# Reshaping a nanobody against a DksA C4-type domain-containing protein

The target was a DksA C4-type domain-containing protein from Chloroflexota.

Target sequence: MAIDRLPRAEARVTEGQREAIEEAMRIIVEEDRERGVDPFATFGCRRCGKQRQLIGSVDYEGIRLCNSCATRFEMARMTGKARSAAAFVGQTTNAH

Starting nanobody, numbered sequentially along its chain: QVQLQESGGGLVQAGGSLRLSCAASGSTFGIKVMGWYRQAPGKEREFVATITRRGRARYADSVKGRFTISRDNAKNTVYLQMNSLKPEDTAVYYCAVFRYDDDDGFILKVYWGQGTQVTVSS

Structure prediction before any mutation:
């Protein structure tokens, strides 16, 4: 059983928006399943240290980051503040 | 804040082709899925196609084999190649992008373009 919060639609959206979000979640889950990823699995994020859903996470040459930390890493890489995920996690800050 | 700009719509005869494009700008980091929906007059918006960052695509049954979705991650742009168009494909086509908006990564949110009209005449 999943012990974490699954990706889900915003609570105050129209029926059509909810259906679109659910369809998008299905393709994410299907892609991860084809790659051998359990859609309900969790992992310890290498940057924030929290147990996170494996769905939406990204592996950067062996360093797995949750969705939010991966997003922040990609921003840091684009702005020149981190050149690799290893450098990003080694910065030792809990910057969001 | 994601801004979406669709292009490529227009009038085409049945059997013809069109290529739609949609470029995303603004807060585009973390876009997981891009796609296309359509809405004909008097009908609800319906799914056409989606594609993940890694290129996995899904299609509505009504368009399989005729439509191809693709994306350019460097440009945050999604495309829809529409071949063998039929009058029933006539609709406003909306670009959709899906990304997580919260720091916890649990709330997936959809952003819509303003739409581009596709009209397929007999």
């Amino acid at each position: 059983m999943a012990i974490d919060r699954l990706p889900r639609a915003e609570a105050r959206v129209t029926e059509g928006q909810r259906e679109a979000i659910e369809e998008a979640m299905r393709i994410i889950v299907e892609e991860d399943r084809e790659r051998g990823v359990d859609p309900f699995a969790t992992f310890g994020c290498r940057r924030c240290g929290k147990q996170r859903q494996l769905i939406g996470s990204v592996d950067y040459e062996g360093i797995r980051l949750c969705n939010s930390c991966a997003t922040r890493f990609e921003m840091a890489r684009m702005t020149g503040k981190a050149r690799s995920a290893a450098a990003f996690v080694g910065q030792t800050t809990n910057a969001h | 804040q994601v801004q979406l700009q669709e292009s490529g719509g227009g009038l085409v005869q049945a059997g013809g082709s069109l290529r739609l494009s949609c470029a995303a700008s603004g807060s585009t980091f973390g876009i997981k899925v891009m796609g296309w929906y359509r809405q004909a007059p008097g009908k609800e918006r319906e799914f056409v196609a989606t594609i993940t960052r890694r290129g996995r695509a899904r299609y509505a049954d009504s368009v399989k084999g005729r439509f191809t979705i693709s994306r350019d991650n460097a440009k945050n742009t999604v495309y829809l190649q529409m071949n063998s168009l039929k009058p029933e494909d006539t609709a406003v086509y909306y670009c959709a992008v899906f990304r997580y908006d919260d720091d916890d990564g649990f709330i997936l949110k959809v952003y819509w373009g303003q739409g581009t009209q596709v009209t397929v005449s007999s």

All structures and binding outcomes described here were predicted by a model, not measured.

## The binder's CDR2 and CDR3 loops

The first step made the replacements Arg54→Lys/Tyr100→Asp/Phe106→Tyr. Arg54 had rested against the target's Glu31 and Arg35, Tyr100 against its Pro7, and Phe106 against its Gln53, with a backbone hydrogen bond to its Arg8. Predicted binding was far weaker, so the starting design remained the current lead. The variant could not be placed reliably, leaving the cause open.

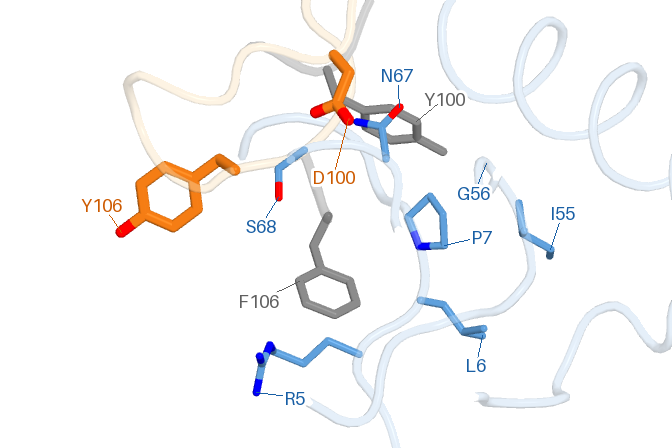
Phe106→Tyr/Tyr100→Asp overlaid on the earlier pose near target Pro7, Ile55 and Asn67, with old side chains gray, new ones orange and target residues blue. Dashes in these pictures mark polar contacts in a single prediction; a bond that most other predictions lack is treated as absent in the text.

Step 2 tried Asp104→Gly/Ile107→Tyr/Lys109→Leu. Asp104 and Lys109 had formed salt bridges with target Arg52 and Glu10, respectively, and Ile107 had also touched that glutamate. Predicted binding was about the same, and the lead stood. Both bridges vanished while Tyr107 met target Arg5, Leu6 and Pro7, so either the bridges added little or new packing offset their loss.

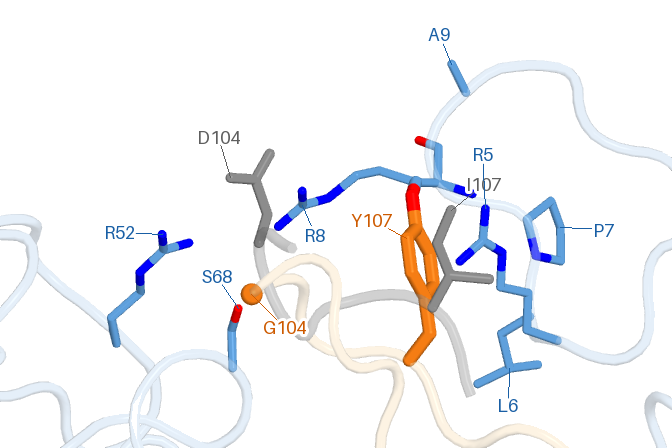
Ile107→Tyr/Asp104→Gly with target Arg5, Leu6, Pro7 and Arg52.

Thr50→Arg/Asp104→Ser/Phe106→Tyr revisited two of those positions and added Thr50, which had grazed target Ile27. This third step greatly weakened predicted binding. No dependable pose emerged to explain why.

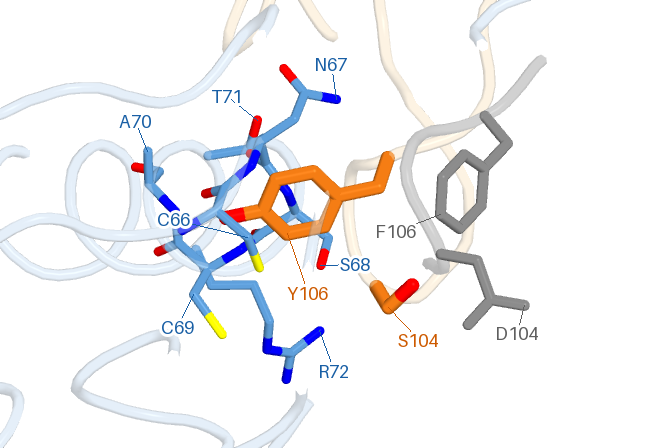
Phe106→Tyr/Asp104→Ser overlaid on the earlier pose near target Cys66 through Arg72.

In step 4, Thr50→Ala/Gly55→Ala altered residues that had only brushed target Ile27 and Glu31. Predicted binding hardly moved, and neither replacement was kept. Ala50 still skimmed target Ile27 and Ala55 found no lasting partner, suggesting that both positions were peripheral.

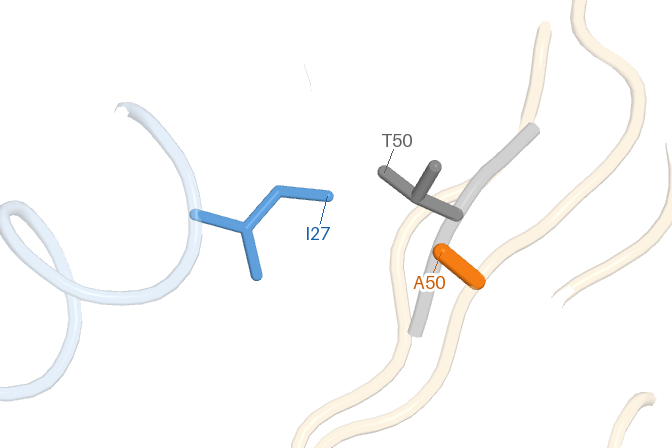
Thr50→Ala beside target Ile27.

Step 5 made Arg53→Lys/Arg58→His. Arg53 had grazed target Val58, while the binder's Arg58 had bridged to target Glu23 and Glu30 and lain on Ile27, near the target's like-charged Arg26. With predicted binding essentially unchanged, the lead stayed. His58 retained only the Ile27 contact, so relief from repulsion may have balanced the lost bridges.

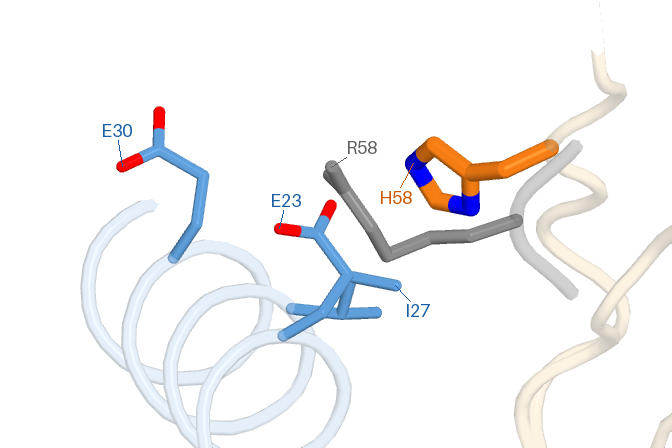
Arg58→His with target Glu23, Ile27 and Glu30.

## CDR1 and its neighboring loops

Step 6 introduced Lys32→Ile/Tyr100→His. Lys32 had hydrogen-bonded to target Asn67, and Tyr100 had touched target Pro7. Predicted binding became stronger, making this the current lead. In a shifted pose, Ile32 packed against target Ile28 and Gly56, His100 met target Asn67, and Asp102 reached target Arg52. A nonpolar side chain plausibly suited the Ile28 surface better than lysine, although neither replacement was tested alone.

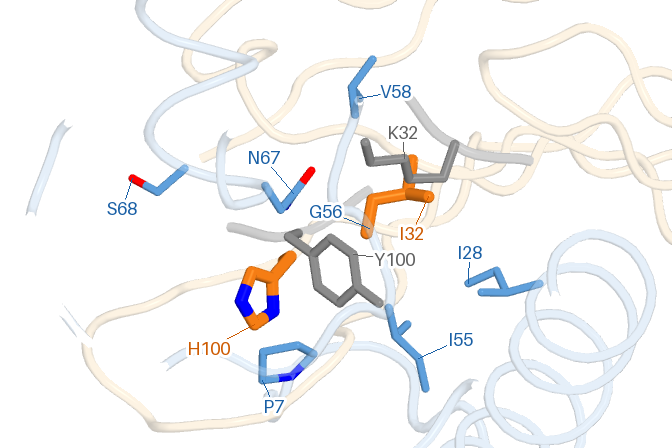
Tyr100→His/Lys32→Ile with target Pro7, Ile28, Gly56 and Asn67.

Next came Arg58→Tyr/Phe98→Met/Phe106→Leu. Arg58 had held its two salt bridges, Phe98 had covered target Ala20, Ile21 and Ala24, and Phe106 had touched target Gln53. The result was far weaker predicted binding. Losing a flat ring over that nonpolar helix face may have mattered, but no reliable pose was available to check.

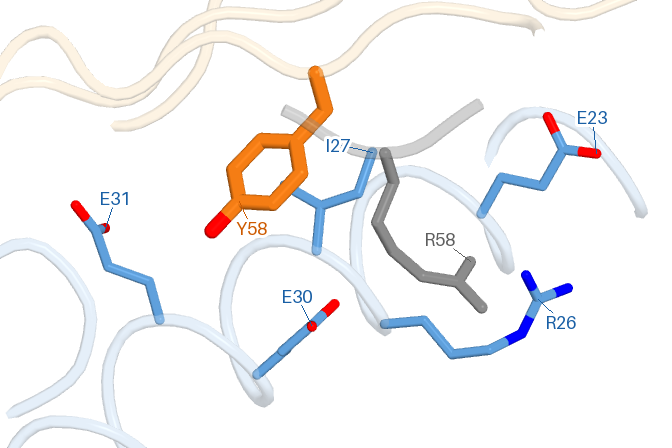
Arg58→Tyr with target Glu23, Arg26, Ile27 and Glu30.

Step 8 combined Ile51→Leu/Arg54→Ser/Phe106→Tyr. Ile51 had brushed target Ile27, Arg54 had lain against target Glu31 and Arg35, and Phe106 against target Gln53. Predicted binding fell sharply, with no trustworthy placement. All three variants containing Tyr106 had now fared this way, casting suspicion on it without isolating it.

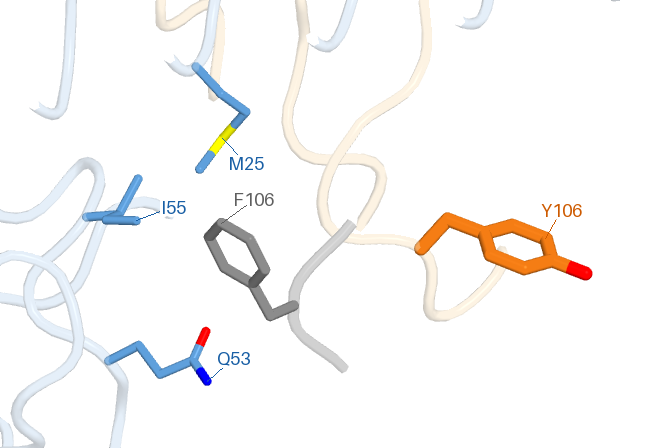
Phe106→Tyr overlaid on the earlier pose near target Met25, Gln53 and Ile55.

In step 9, Arg56→Asn/Asp102→Tyr removed two charges. Arg56 had paired with target Glu30 and Glu34, while Asp102 had touched target Arg52 and hydrogen-bonded to target Ser68. Binding was predicted to be weaker. The pose moved, with Asn56 bonding to target Glu31 and Tyr102 to target Glu10. These hydrogen bonds probably did not repay the loss of complementary charges.

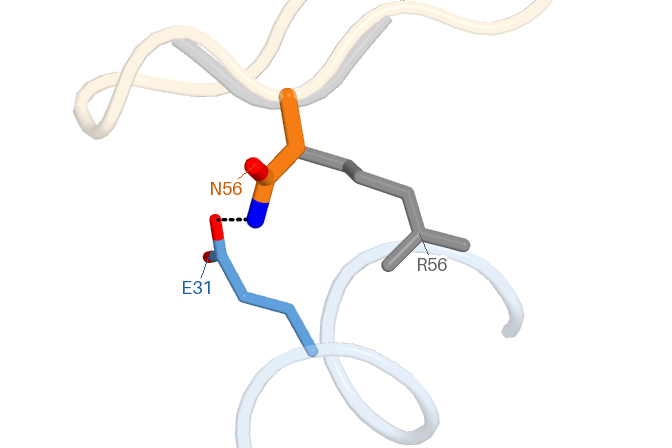
Arg56→Asn beside target Glu31, with the old binder overlaid on the new pose.

His100→Tyr/Asp102→Ser/Phe106→Arg followed, at positions that had contacted the target's Asn67, Arg52, Ser68 and Gln53. Predicted binding was much weaker. The binder shifted, leaving Ser102 without a stable partner, Tyr100 grazing target Ile28 and Arg106 skimming target Val58 through Tyr60. CDR3 appeared to have lost much of its hold.

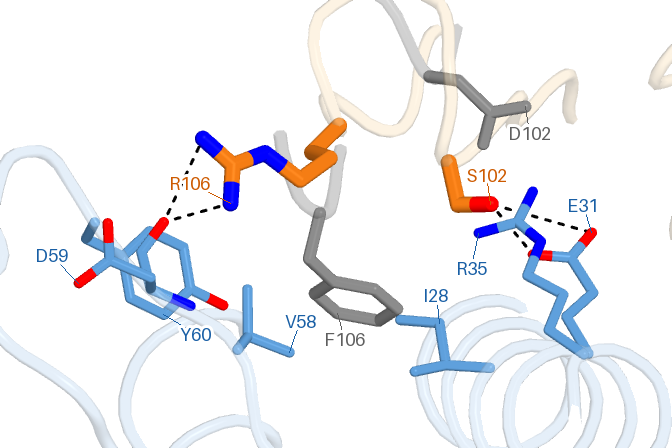
Phe106→Arg/Asp102→Ser near target Val58, Asp59 and Tyr60, with the old binder overlaid on the new pose.

Step 11 tried Asp102→Thr/Phe106→Ile/Leu108→Tyr, changing two of the same residues along with Leu108, which had sat on target Ile21 and Met25. Predicted binding dropped steeply. Tyrosine may have been too bulky for that hydrophobic patch, though the pose was too uncertain to tell.

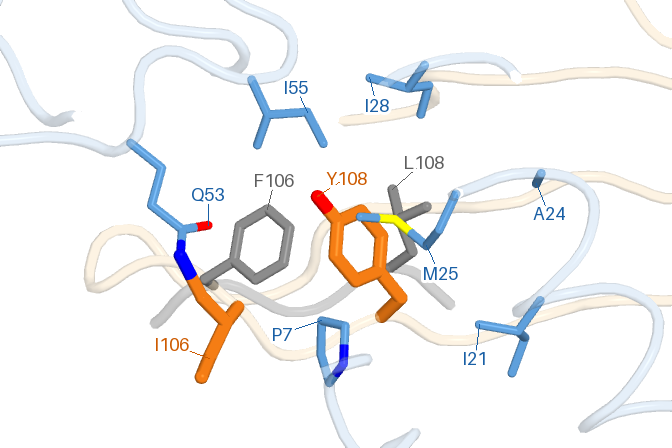
Leu108→Tyr/Phe106→Ile with target Ile21, Met25 and Gln53.

Ile32→Trp/Val110→Phe enlarged two nonpolar residues in step 12. Ile32 had touched target Ile28 and Gly56, and Val110 target Gln17 and Ile21. Far weaker predicted binding resulted, without a credible pose. One or both rings may have crowded sites that smaller, branched side chains already filled.

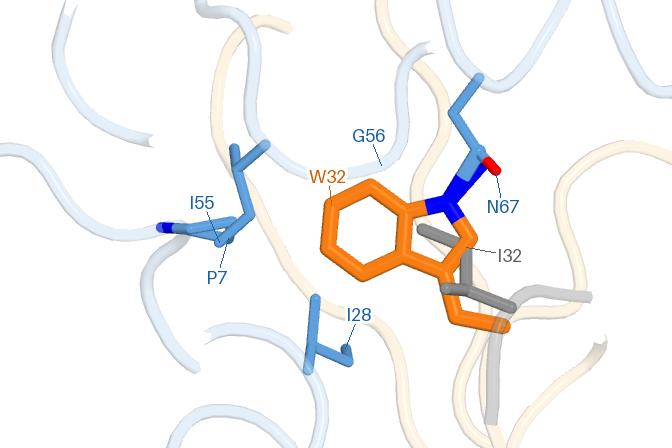
Ile32→Trp with target Ile28, Ile55, Gly56 and Asn67.

## Around the target's Gln53 and Ser68

Step 13 made Phe29→Thr/Val33→Ala/His100→Tyr. Phe29 had lain on target Thr71 and Met75, Val33 on target Ala24, Ile27 and Ile28, and His100 on target Asn67. Predicted binding strengthened, and all three replacements entered the current lead. Thr29 met target Ser68 and Arg72, while Ala33 kept target Ile28. Tyr100 packed against the target's Pro7, Ile55 and Asn67 and hydrogen-bonded to its Gln53. The same tyrosine had made little contact in step 10, so its value probably depended on its neighbors.

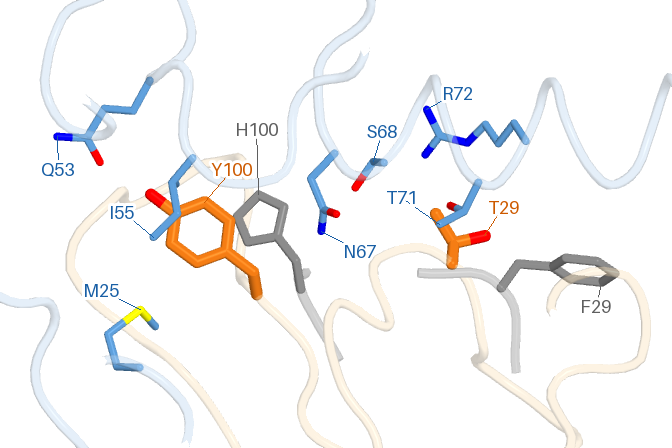
His100→Tyr/Phe29→Thr with target Gln53, Ile55, Ser68 and Arg72.

Step 14 brought Asp102→Gln/Phe106→Pro/Ile107→Glu. Asp102 had bonded to target Arg52 and Ser68, Phe106 had touched target Pro7 and paired backbones with target Arg8, and Ile107 had brushed target Arg8 and Glu10. Stronger predicted binding made this variant the current lead. Gln102 lay against the target's Arg52 and Gln53 and bonded to the latter's backbone, while the binder's Arg53 gained a salt bridge to target Glu74. Pro106 and Glu107 had no persistent contacts. Phe106 was thus dispensable in this setting, perhaps because proline supported a loop shape that the earlier replacements had not.

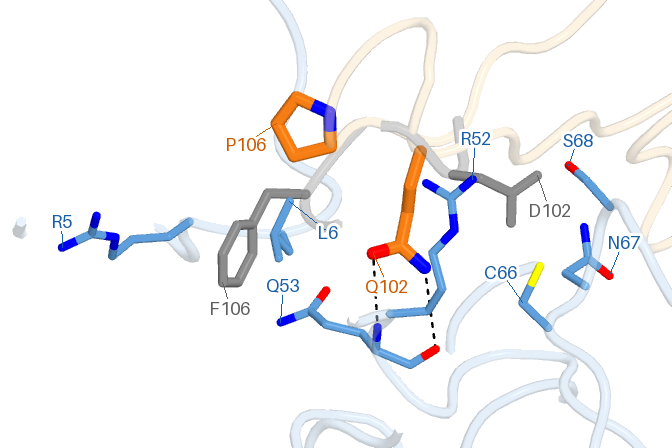
Asp102→Gln/Phe106→Pro with target Arg52, Gln53 and Ser68.

## CDR2 and the target's helices

In step 15, Thr52→Phe/Asp103→Glu was tested. Thr52 had contacted the target's Ile27 and Ile28 and hydrogen-bonded to its Glu31, while Asp103 had bridged to target Lys50 and Arg52. Predicted binding weakened. Glu103 preserved both bridges but Phe52 kept only the Ile28 contact, making the loss of the small, polar threonine the likelier cause.

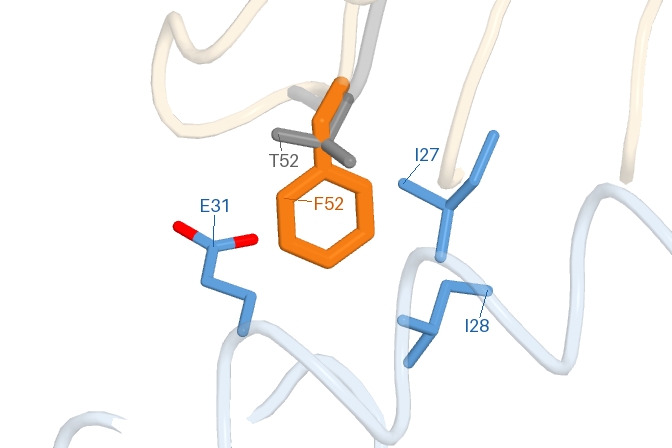
Thr52→Phe with target Ile27, Ile28 and Glu31.

Gly30→Ser/Thr52→Leu/Gln102→Gly changed that threonine again. Gly30 had bonded through its backbone to target Asn67 and Thr71, and Gln102 had engaged target Arg52 and Gln53. Predicted binding came out far weaker. In an altered pose, Leu52 kept the packing but lacked the hydrogen bond to target Glu31. Ser30 made only glancing contacts, and the Gly102 backbone bonded to target Asn67. Losing several hydrogen bonds together may explain the decline.

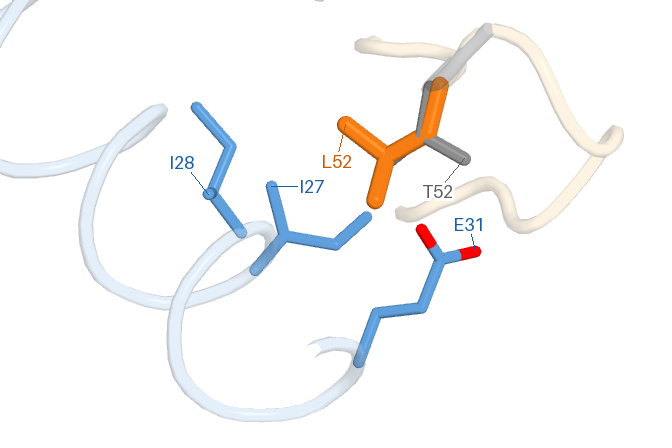
Thr52→Leu with target Ile27, Ile28 and Glu31, the old binder overlaid on the new pose.

Step 17 combined Gly30→Leu/Arg54→Leu/Pro106→Ser. Gly30 had made its two backbone bonds, Arg54 had spanned target Glu31, Arg35 and Val58, and Pro106 had lacked a regular partner. Binding was predicted to be much weaker. Leu30 touched target Ser68 but kept only the bond to target Asn67, Leu52's neighbor position being unchanged in this variant, while Leu54 reached only target Val58 and Ser106 remained free. Lost contacts or altered loop shapes could have been responsible.

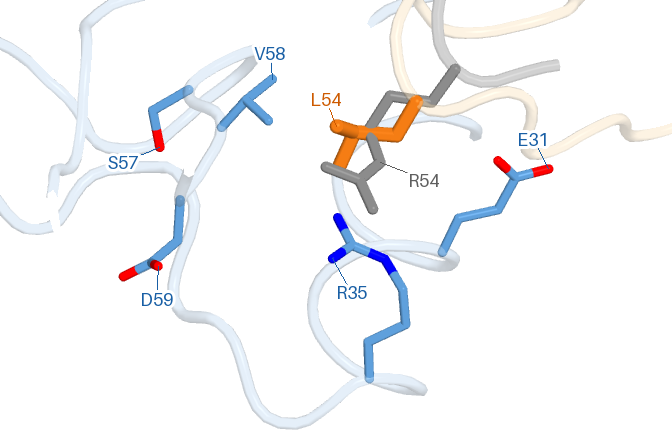
Arg54→Leu with target Glu31, Arg35 and Val58.

Step 18 tried Thr29→Phe/Arg53→Phe/Leu108→Val. Thr29 had touched target Ser68 and Arg72, and Leu108 target Ile21 and Met25. Arg53 had hydrogen-bonded to the target's Gly56 and Asn67 and bridged to its Glu74. Predicted binding weakened greatly. All three new residues found packing partners, with Phe53 against target Val58, Ala70, Thr71 and Glu74. That packing probably could not substitute for the arginine's polar network.

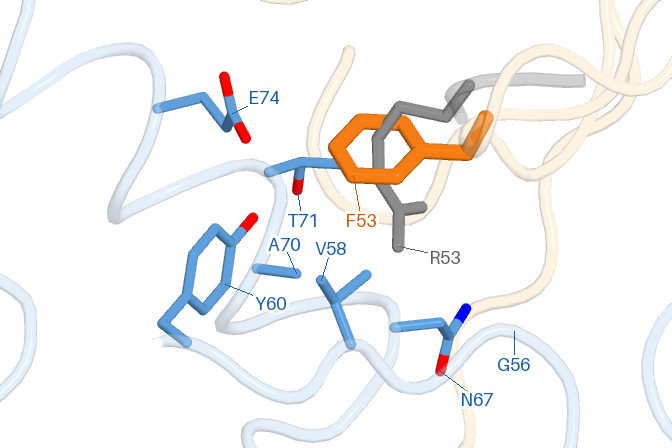
Arg53→Phe with target Gly56, Asn67, Thr71 and Glu74.

Step 19 made Arg56→Lys/Ala57→Ser/Asp101→Leu. Arg56 had bridged to target Glu30 and Glu34, Ala57 had grazed target Ile27, and Asp101 had bonded to target Ser68. Predicted binding was stronger, and the replacements were kept. Lys56 retained the Glu34 bridge, while Ser57 and Leu101 made only faint contacts, which did not explain the gain. It may have arisen elsewhere, as the binder's Glu44 paired with target Arg12, Tyr100 reached target Met25, and Pro106 met target Gln53.

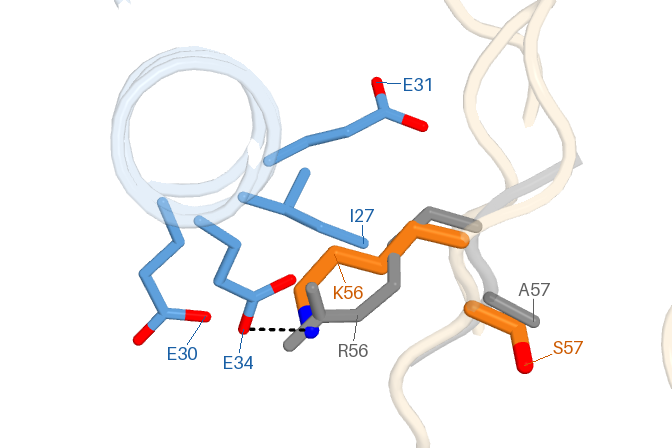
Arg56→Lys/Ala57→Ser with target Ile27, Glu30, Glu31 and Glu34.

## The whole interface

The design from step 19 was the best overall, with far stronger predicted binding than the start and a confidently modelled interface. It carried Phe29→Thr/Lys32→Ile/Val33→Ala/Arg56→Lys/Ala57→Ser/Asp101→Leu/Asp102→Gln/Phe106→Pro/Ile107→Glu, position 100 having returned to tyrosine.

Final sequence: QVQLQESGGGLVQAGGSLRLSCAASGSTTGIIAMGWYRQAPGKEREFVATITRRGKSRYADSVKGRFTISRDNAKNTVYLQMNSLKPEDTAVYYCAVFRYLQDDGPELKVYWGQGTQVTVSS

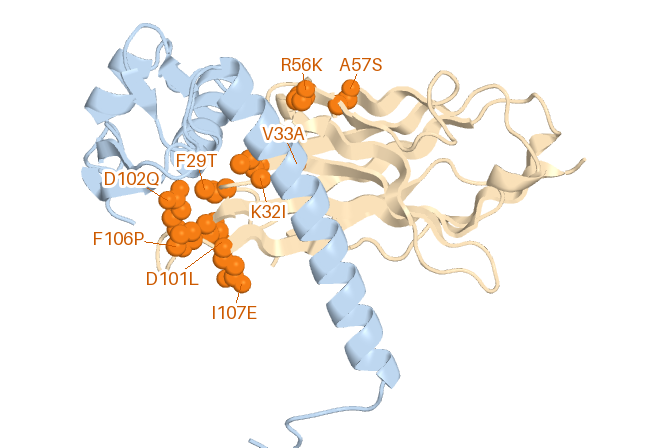
The final complex, with the target pale blue, the binder pale orange and side chains that differ from the start as orange spheres.

The predictions favored a nonpolar center, with the binder's Ile32, Phe98, Leu108 and Val110 covering the target's helical face from Gln17 to Ile28. Around it they favored hydrogen bonds from the Gly30 backbone to target Asn67 and Thr71, from Thr52 to target Glu31, and from Tyr100 and Gln102 to target Gln53. Positive side chains at binder positions 53 and 56 suited target Glu74 and Glu34, long Arg54 spanned target Glu31 and Val58, and an acid at 103 faced target Lys50 and Arg52.

They disfavored variants with larger aromatics at binder positions 32, 108 or 110, nonpolar replacements at 52 through 54, or a neutral residue at 56. At 106, only phenylalanine and proline appeared in leads. Because replacements always came in groups, these preferences were better supported as combinations than as rules for single positions.